# Fitting a nanobody to a charged helical surface

How could a protein grip a surface where a few oily side chains lay among glutamates and lysines? Covering nonpolar groups releases water favorably, but burying a charge without a partner is costly. That was the problem posed by a largely helical site on a DUF4890 domain-containing protein from Flavobacteriaceae.

The target sequence was: MKKTISLIAFLVVTITSFAQSKSNWNEGRFERSKVYAEMAAKEFNLTKAQQEELYEMKVQHYEDQYEATQKFNKGEITKEEKKESNKKFGRYFNKLTGKNYKELKPFYDKVNKELAKLK

The binder, a nanobody, started as: QVQLQESGGGLVQPGGSLRLSCAASGSISAINTMGWYRQAPGKQREPVAISVNENLIYYAEPVKGRFTISRDNAQNKVYLQMNSLKPEDTAVYYCWLFDMDNTPSSWGQGTQVTVSS

Predicted starting complex, target first:
Amino acid sequence: MKKTISLIAFLVVTITSFAQSKSNWNEGRFERSKVYAEMAAKEFNLTKAQQEELYEMKVQHYEDQYEATQKFNKGEITKEEKKESNKKFGRYFNKLTGKNYKELKPFYDKVNKELAKLK
Amino acid sequence: QVQLQESGGGLVQPGGSLRLSCAASGSISAINTMGWYRQAPGKQREPVAISVNENLIYYAEPVKGRFTISRDNAQNKVYLQMNSLKPEDTAVYYCWLFDMDNTPSSWGQGTQVTVSS
């Protein structure tokens, strides 16, 4: 039952590993969230309202990841607790798109390539 | 084009309070993020408080519990209530706006806050 959550955590762990060397809750997360929501809206034919919701949820996801990473590095939470922000966003995004991880993987690969261009 | 105008800075003793205001004018989409950054002499500009919307707000750790951001979306204004001010809060405070549909970020000219005996 928890195995599907682990797949979402894998995707975010690779991004988080690079981000852990630098504290970064600045304007970059907003630009990344904008790009993510825009690409998802095109890929999955989201309404404008859905795109706006996704943008806000992605901003929250980046903030949750940052806070969890800081707490994990201080020994305040476990590795499993650190993954919860990713699991939460994954459940939301599956519901929003009506798709499972396997169906979403091509999108994740595509969006991660675009986000890598933003620094 | 968006223009941002800050006000409410000044000189205050440690432990005092100030309320910053920022008015946004121009072409602004319905979804926008507003907030406050600050820059102390010789330091990089850093985020202080950011409001993604009325209900989704976060603060830099050094100001949690002392500063409160709020918005008046009808007037496109954002406020920063700064309580229990400390000398390390001394900086130029910049209003900032990020528009989901437009880029780049917009910045105010800044307002000086000085906390000194």
């Amino acid at each position: 039952m928890k195995k599907t959550i682990s797949l979402i955590a894998f995707l975010v762990v690779t991004i988080t590993s690079f981000a852990q060397s630098k504290s970064n809750w600045n304007e970059g997360r907003f630009e990344r969230s904008k790009v993510y929501a825009e690409m998802a809206a095109k890929e999955f034919n989201l309404t404008k309202a859905q795109q706006e919701e996704l943008y806000e949820m992605k901003v929250q996801h980046y903030e949750d990841q940052y806070e969890a990473t800081q707490k994990f590095n201080k020994g305040e939470i476990t590795k499993e607790e650190k993954k919860e922000s990713n699991k939460k966003f994954g459940r939301y995004f599956n519901k929003l798109t009506g798709k499972n991880y396997k169906e979403l993987k091509p999108f994740y690969d595509k969006v991660n390539k675009e986000l890598a261009k933003l620094k | 084009q968006v223009q941002l105008q800050e006000s409410g800075g000044g000189l205050v003793q440690p432990g005092g309070s100030l309320r910053l205001s920022c008015a946004a004018s121009g072409s602004i989409s319905a979804i926008n993020t507003m907030g406050w950054y600050r820059q102390a002499p010789g330091k990089q500009r850093e985020p202080v408080a950011i409001s993604v919307n009325e209900n989704l707000i976060y603060y830099a750790e050094p100001v949690k519990g002392r500063f409160t951001i709020s918005r008046d979306n009808a007037q496109n204004k954002v406020y920063l209530q700064m309580n229990s001010l400390k000398p390390e809060d001394t900086a130029v405070y910049y209003c900032w706006l990020f528009d989901m549909d437009n880029t780049p970020s917009s910045w105010g000219q800044g307002t000086q806050v000085t906390v000194s005996s």

Residues were numbered sequentially along each chain, without an antibody numbering scheme. However plausible they seem, the structures and binding effects were all computed, and none was measured. In each round, a script made replacements in the best design so far, which we will call the parent sequence.

## CDR2 and its neighboring loops

In round 1, the variant carrying L56V, N102I and S105G was predicted to perform worse against the target than the parent sequence. Binder L56 had rested on target E56, N102 had grazed target K34, and S105 had hydrogen-bonded to target E27. Glycine removed that hydroxyl, but the variant could not be placed reliably, so the cause stayed open.

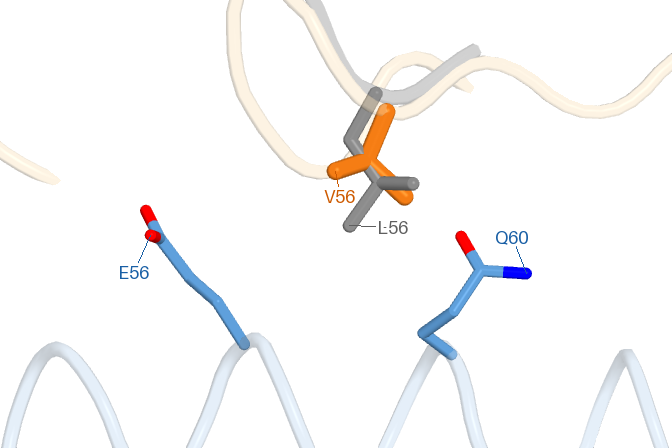
L56V near target E56 and Q60, with the old side chain gray, the new one orange and target residues blue. Throughout, dashed lines are the polar contacts of just the one model drawn; the text counts only contacts that most of the models share.

In round 2, L56F and T103G produced a predicted gain in binding, and both were kept. Where leucine had met target E56, the larger phenylalanine lay against target V59 and Q60, plausibly covering more nonpolar surface. Binder position 103 remained marginal, and binder T33 lost its hydrogen bond to target Y55.

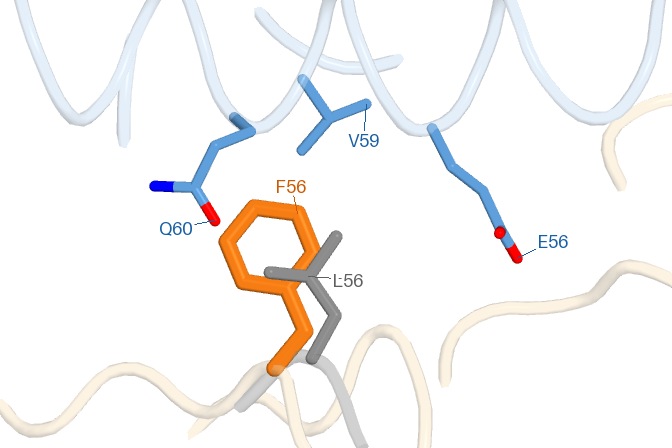
L56F beside target E56, V59 and Q60.

Round 3 combined I31F, N53S and Y59H, a variant that won on predicted affinity and became the parent sequence. Binder N53 had only brushed target E56, whereas the shorter serine hydrogen-bonded to it, a hydroxyl being a natural partner for glutamate. Binder F31 did not hold isoleucine's contacts with target E52 and Y55, and position 59 stayed out of steady contact. Elsewhere, the bond from binder T33 returned and binder V52 met target V59. No single replacement could claim the gain.

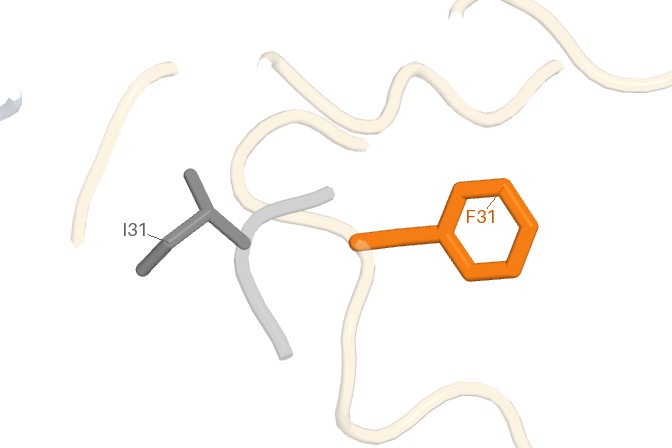
I31F, with no target residue near enough to draw.

## CDR3 and CDR1 around target Y55

With M100L in round 4, the binder's engagement was expected to be roughly preserved. Methionine had stretched across target K48, Q51, E52 and Y55, while the shorter, branched leucine held only Y55. Binder F31 settled onto target E52, Y55 and E56, perhaps compensating. The parent sequence stayed unchanged.

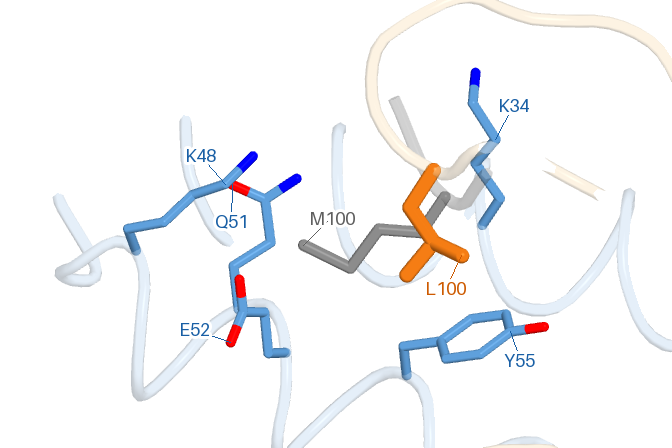
M100L among target K34, K48, Q51, E52 and Y55.

As for F98L, M100L and D101N in round 5, the binder ended up with better predicted binding, and all three were carried forward. Binder L98 kept target F30, E31 and K34 but released Y55, while L100 lay against target K34, E52 and Y55. Neutral N101 gave up aspartate's salt bridge to target K48, which was evidently dispensable here. Since M100L alone had tied, the gain probably required at least one of its companions.

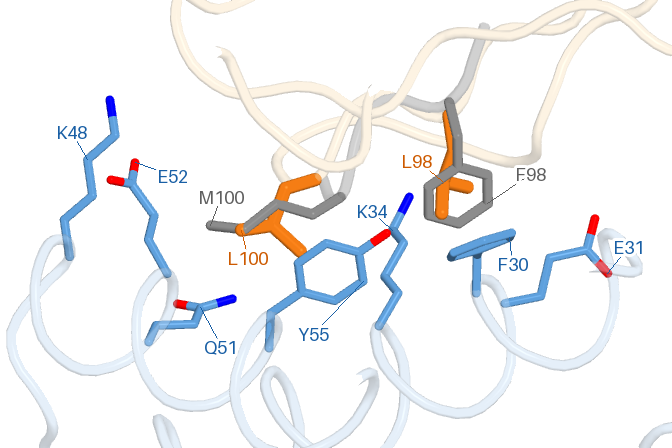
M100L and F98L with target F30, E31, K34, E52 and Y55.

In round 6, the F31Y, H59A, L100Q and S105G variant was predicted to perform far worse than the parent sequence. The binder shifted, and polar Q100 only skimmed target K34 and E38 where leucine had been well seated. Binder Y31 traded target Y55 and E56 for K48, A59 grazed target W25, and G105 lost serine's hydrogen bond, by then made to target E31. Poorer nonpolar packing was one plausible cause.

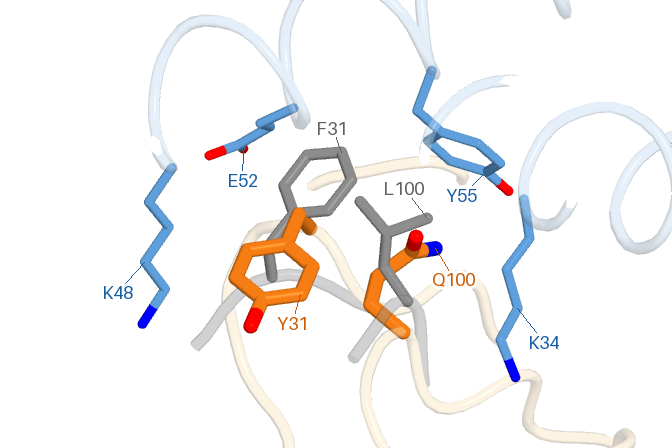
F31Y and L100Q with target K34, K48, E52 and Y55.

## The surface around target V59 and F30

Introduced alone in round 7, F56L produced a loss in modelled binding. Phenylalanine had covered target E56, V59 and Q60, but leucine scarcely reached E56, and a new hydrogen bond from binder Y58 to target Q60 did not make up the difference. This reversal isolated position 56 and suggested that the ring's broad face had contributed in round 2.

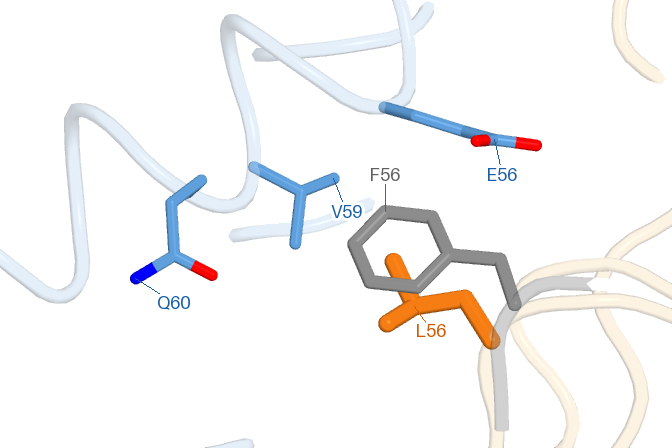
F56L beside target E56, V59 and Q60.

In round 8, the I50S variant lost heavily on predicted affinity. Binder I50 had pressed against target F30, and with serine no dependable arrangement of the complex emerged. A small polar group was presumably a poor substitute for hydrocarbon beside that aromatic ring.

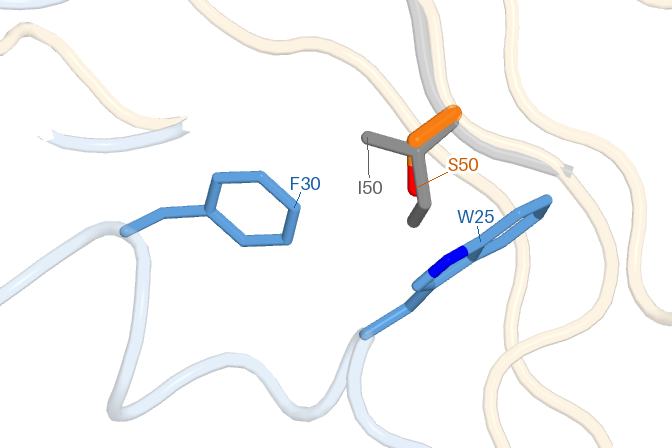
I50S near target W25 and F30.

When the binder took on S29P, V52I, L98F and L100F in round 9, its engagement was expected to be severely impaired. Position 29 remained out of contact. Binder I52 kept target V59 but exchanged F30 and Y55 for E56. Both new CDR3 rings touched target Y55, while hydrogen bonds vanished between binder Y37 and the target E27 backbone, and between the binder D99 backbone and target K34. The combined bulk may have prevented close seating.

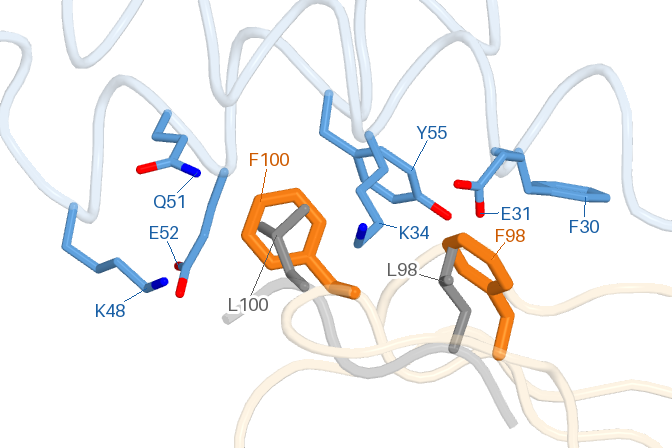
L98F and L100F with target F30, K34, Q51 and Y55.

With I50W and W96K in round 10, the binder ended up far worse in predicted binding. Binder I50 and W96 had both leaned on target F30, with W96 also meeting target E27. No trustworthy placement remained. Crowding at position 50 or a charge beside the target's ring could each have been responsible.

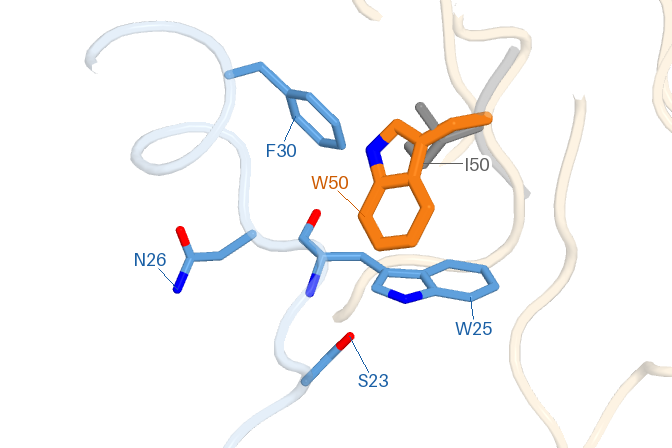
I50W near target S23, W25, N26 and F30.

## The CDR2 flank

In round 11, the I57L variant was predicted to perform better than the parent sequence and took its place. Neither isoleucine nor leucine touched the target steadily, so direct contacts did not explain the gain.

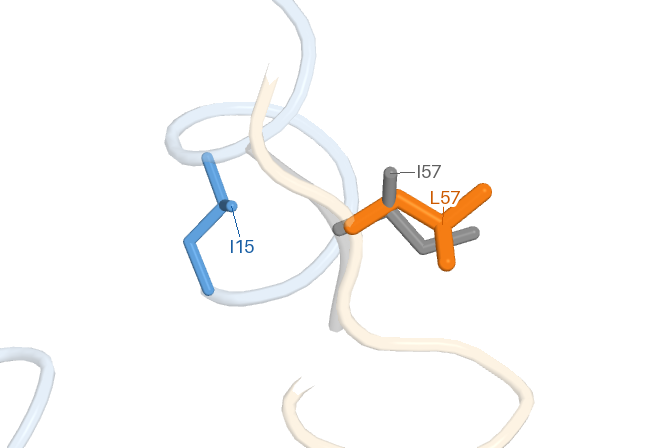
I57L with target I15.

In round 12, V52F, L57F and Y58F produced a large predicted loss in binding. Binder V52 had nestled among target W25, F30, Y55 and V59, where a ring might not have fitted. Binder Y58 had touched target W25 and hydrogen-bonded to target S23, while L57 had no steady partner. The variant yielded no reliable structure in which to examine these changes.

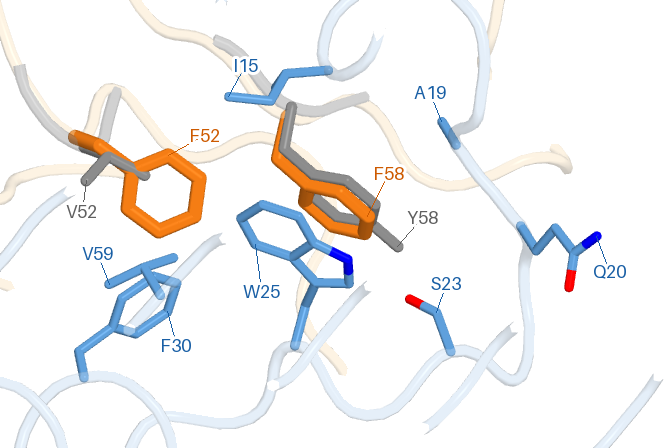
V52F and Y58F with target S23, W25, F30 and V59.

## The CDR3 loop and the wider binding face

In round 13, the G103Q variant lost by a wide margin on computed affinity. The backbone of binder G103 had hydrogen-bonded to target K34, which glutamine barely reached. Glycine permits backbone angles that other residues resist, so it may have let the loop turn toward the lysine. The original threonine had likewise made only glancing contact.

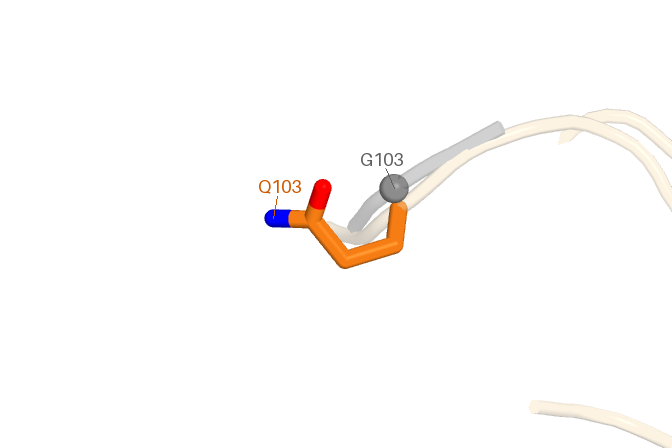
G103Q, with no target residue near enough to draw.

With F56N, W96R and L100Y in round 14, engagement was expected to be greatly impaired. The binder moved to a different surface: N56 met target K113, R96 grazed target L118, and Y100 lay on target Y108, D109 and N112, hydrogen-bonding to D109. These contacts apparently could not replace the packing that the old side chains had supplied around target V59, F30 and Y55.

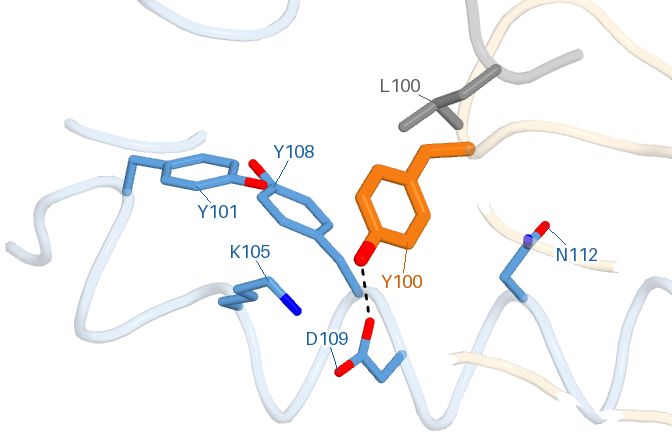
L100Y with target Y101, K105, Y108, D109 and N112.

As for T33F, H59V and D99T in round 15, predicted binding ended up far worse, with no credible placement. Binder T33 had touched target F30 and hydrogen-bonded to target Y55, and phenylalanine added bulk while removing the hydroxyl. Binder H59 had no steady partner, but D99 had bonded to target K34 through its backbone, which branched threonine might have disturbed.

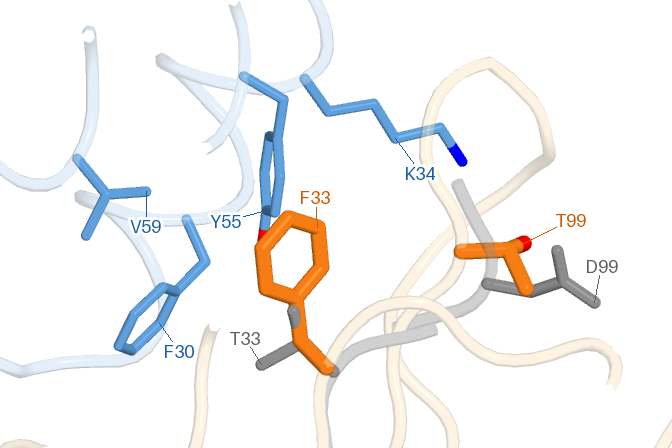
T33F and D99T with target F30, K34, Y55 and V59.

In round 16, the A30S, Y58L, D99Q and N102A variant was predicted to perform better and became the parent sequence. Binder L58 gave up tyrosine's contacts with target S23 and W25 to rest on F30, a suitable partner for hydrocarbon, while binder S30 made no steady contact. Binder Q99 and A102 kept their backbone hydrogen bonds to target K34 despite the new side chains. Nearby, binder N101 gained hydrogen bonds to target Q51 and, through its backbone, target E38. Credit belonged to the whole set.

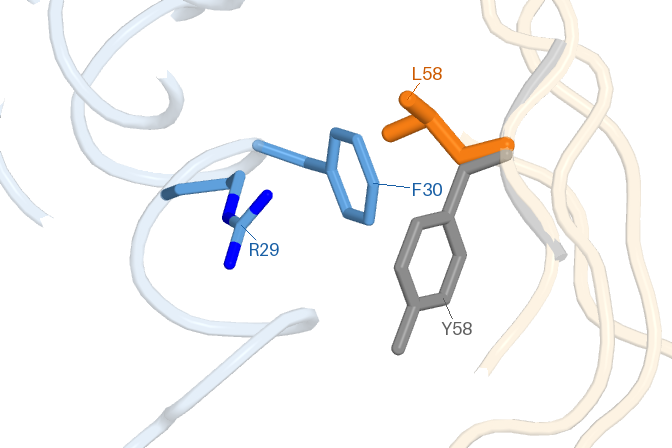
Y58L beside target R29 and F30.

In round 17, L100G produced a large loss in modelled binding. Leucine had filled the space among target K34, Q51, E52 and Y55, whereas glycine only skirted K34 and E38. The binder shifted, and its F31 and L98 both left target Y55, suggesting that this one side chain helped seat its neighbors.

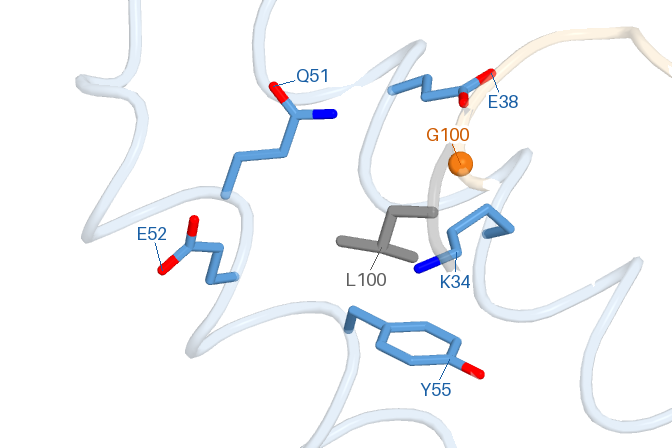
L100G among target K34, E38, Q51, E52 and Y55.

In round 18, the F31I, F56R and L100D variant lost heavily on predicted affinity. Binder R56 traded ring packing for hydrogen bonds to target Q60 and the E56 backbone, plus a salt bridge to target E63. However, binder I31 retained only target E52, and D100 hardly touched target K34 and E38. A carboxylate was probably unwelcome in leucine's place near target E52, though its effect was not isolated.

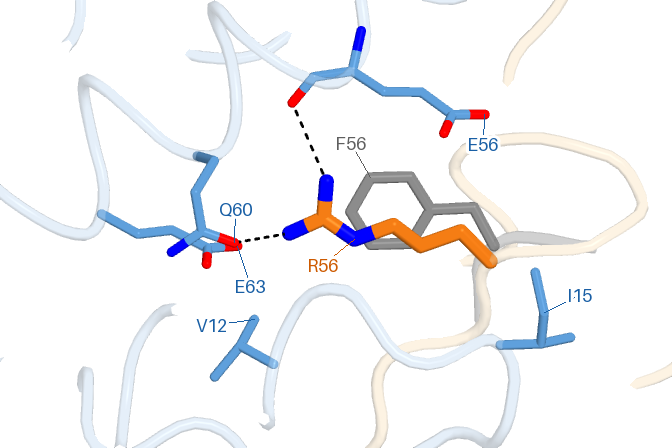
F56R with target E56, Q60 and E63.

## The interface as a whole

The best design came from round 16. It was predicted to bind far better than the start, with a confidently modelled interface.

Its sequence was: QVQLQESGGGLVQPGGSLRLSCAASGSISSFNTMGWYRQAPGKQREPVAISVSENFLLHAEPVKGRFTISRDNAQNKVYLQMNSLKPEDTAVYYCWLLQLNAGPSSWGQGTQVTVSS

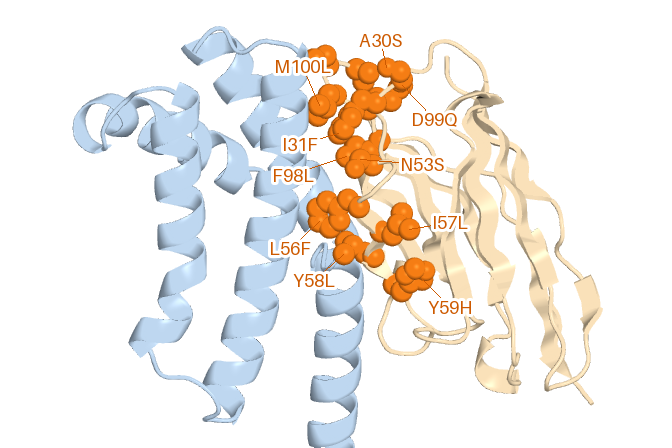
The final complex, with the target pale blue, the binder pale orange and side chains that differ from the start as orange spheres.

The predictions favored nonpolar cover over target F30, Y55 and V59. The clearest evidence supported binder isoleucine at 50, phenylalanine at 56, and a medium-sized hydrophobic residue, leucine or methionine, at 100. Binder F31, V52, L58, W96 and L98 extended that cover, although none was tested alone. Leucine at 57 was favored for reasons the contacts left unexplained.

Around this core, the favored design met polar groups with neutral hydrogen-bonding partners: binder T33 with target Y55, S53 with target E56, N101 with target Q51, and S105 with target E31. Target K34 was held by the CDR3 backbone, with glycine preferred at binder position 103.

The predictions disfavored shrinking binder positions 50, 56 or 100 enough to lose their packing. They also disfavored combinations that put large rings at 33, 50, 52 or 100, or charges at 56, 96 or 100, even when a new salt bridge formed.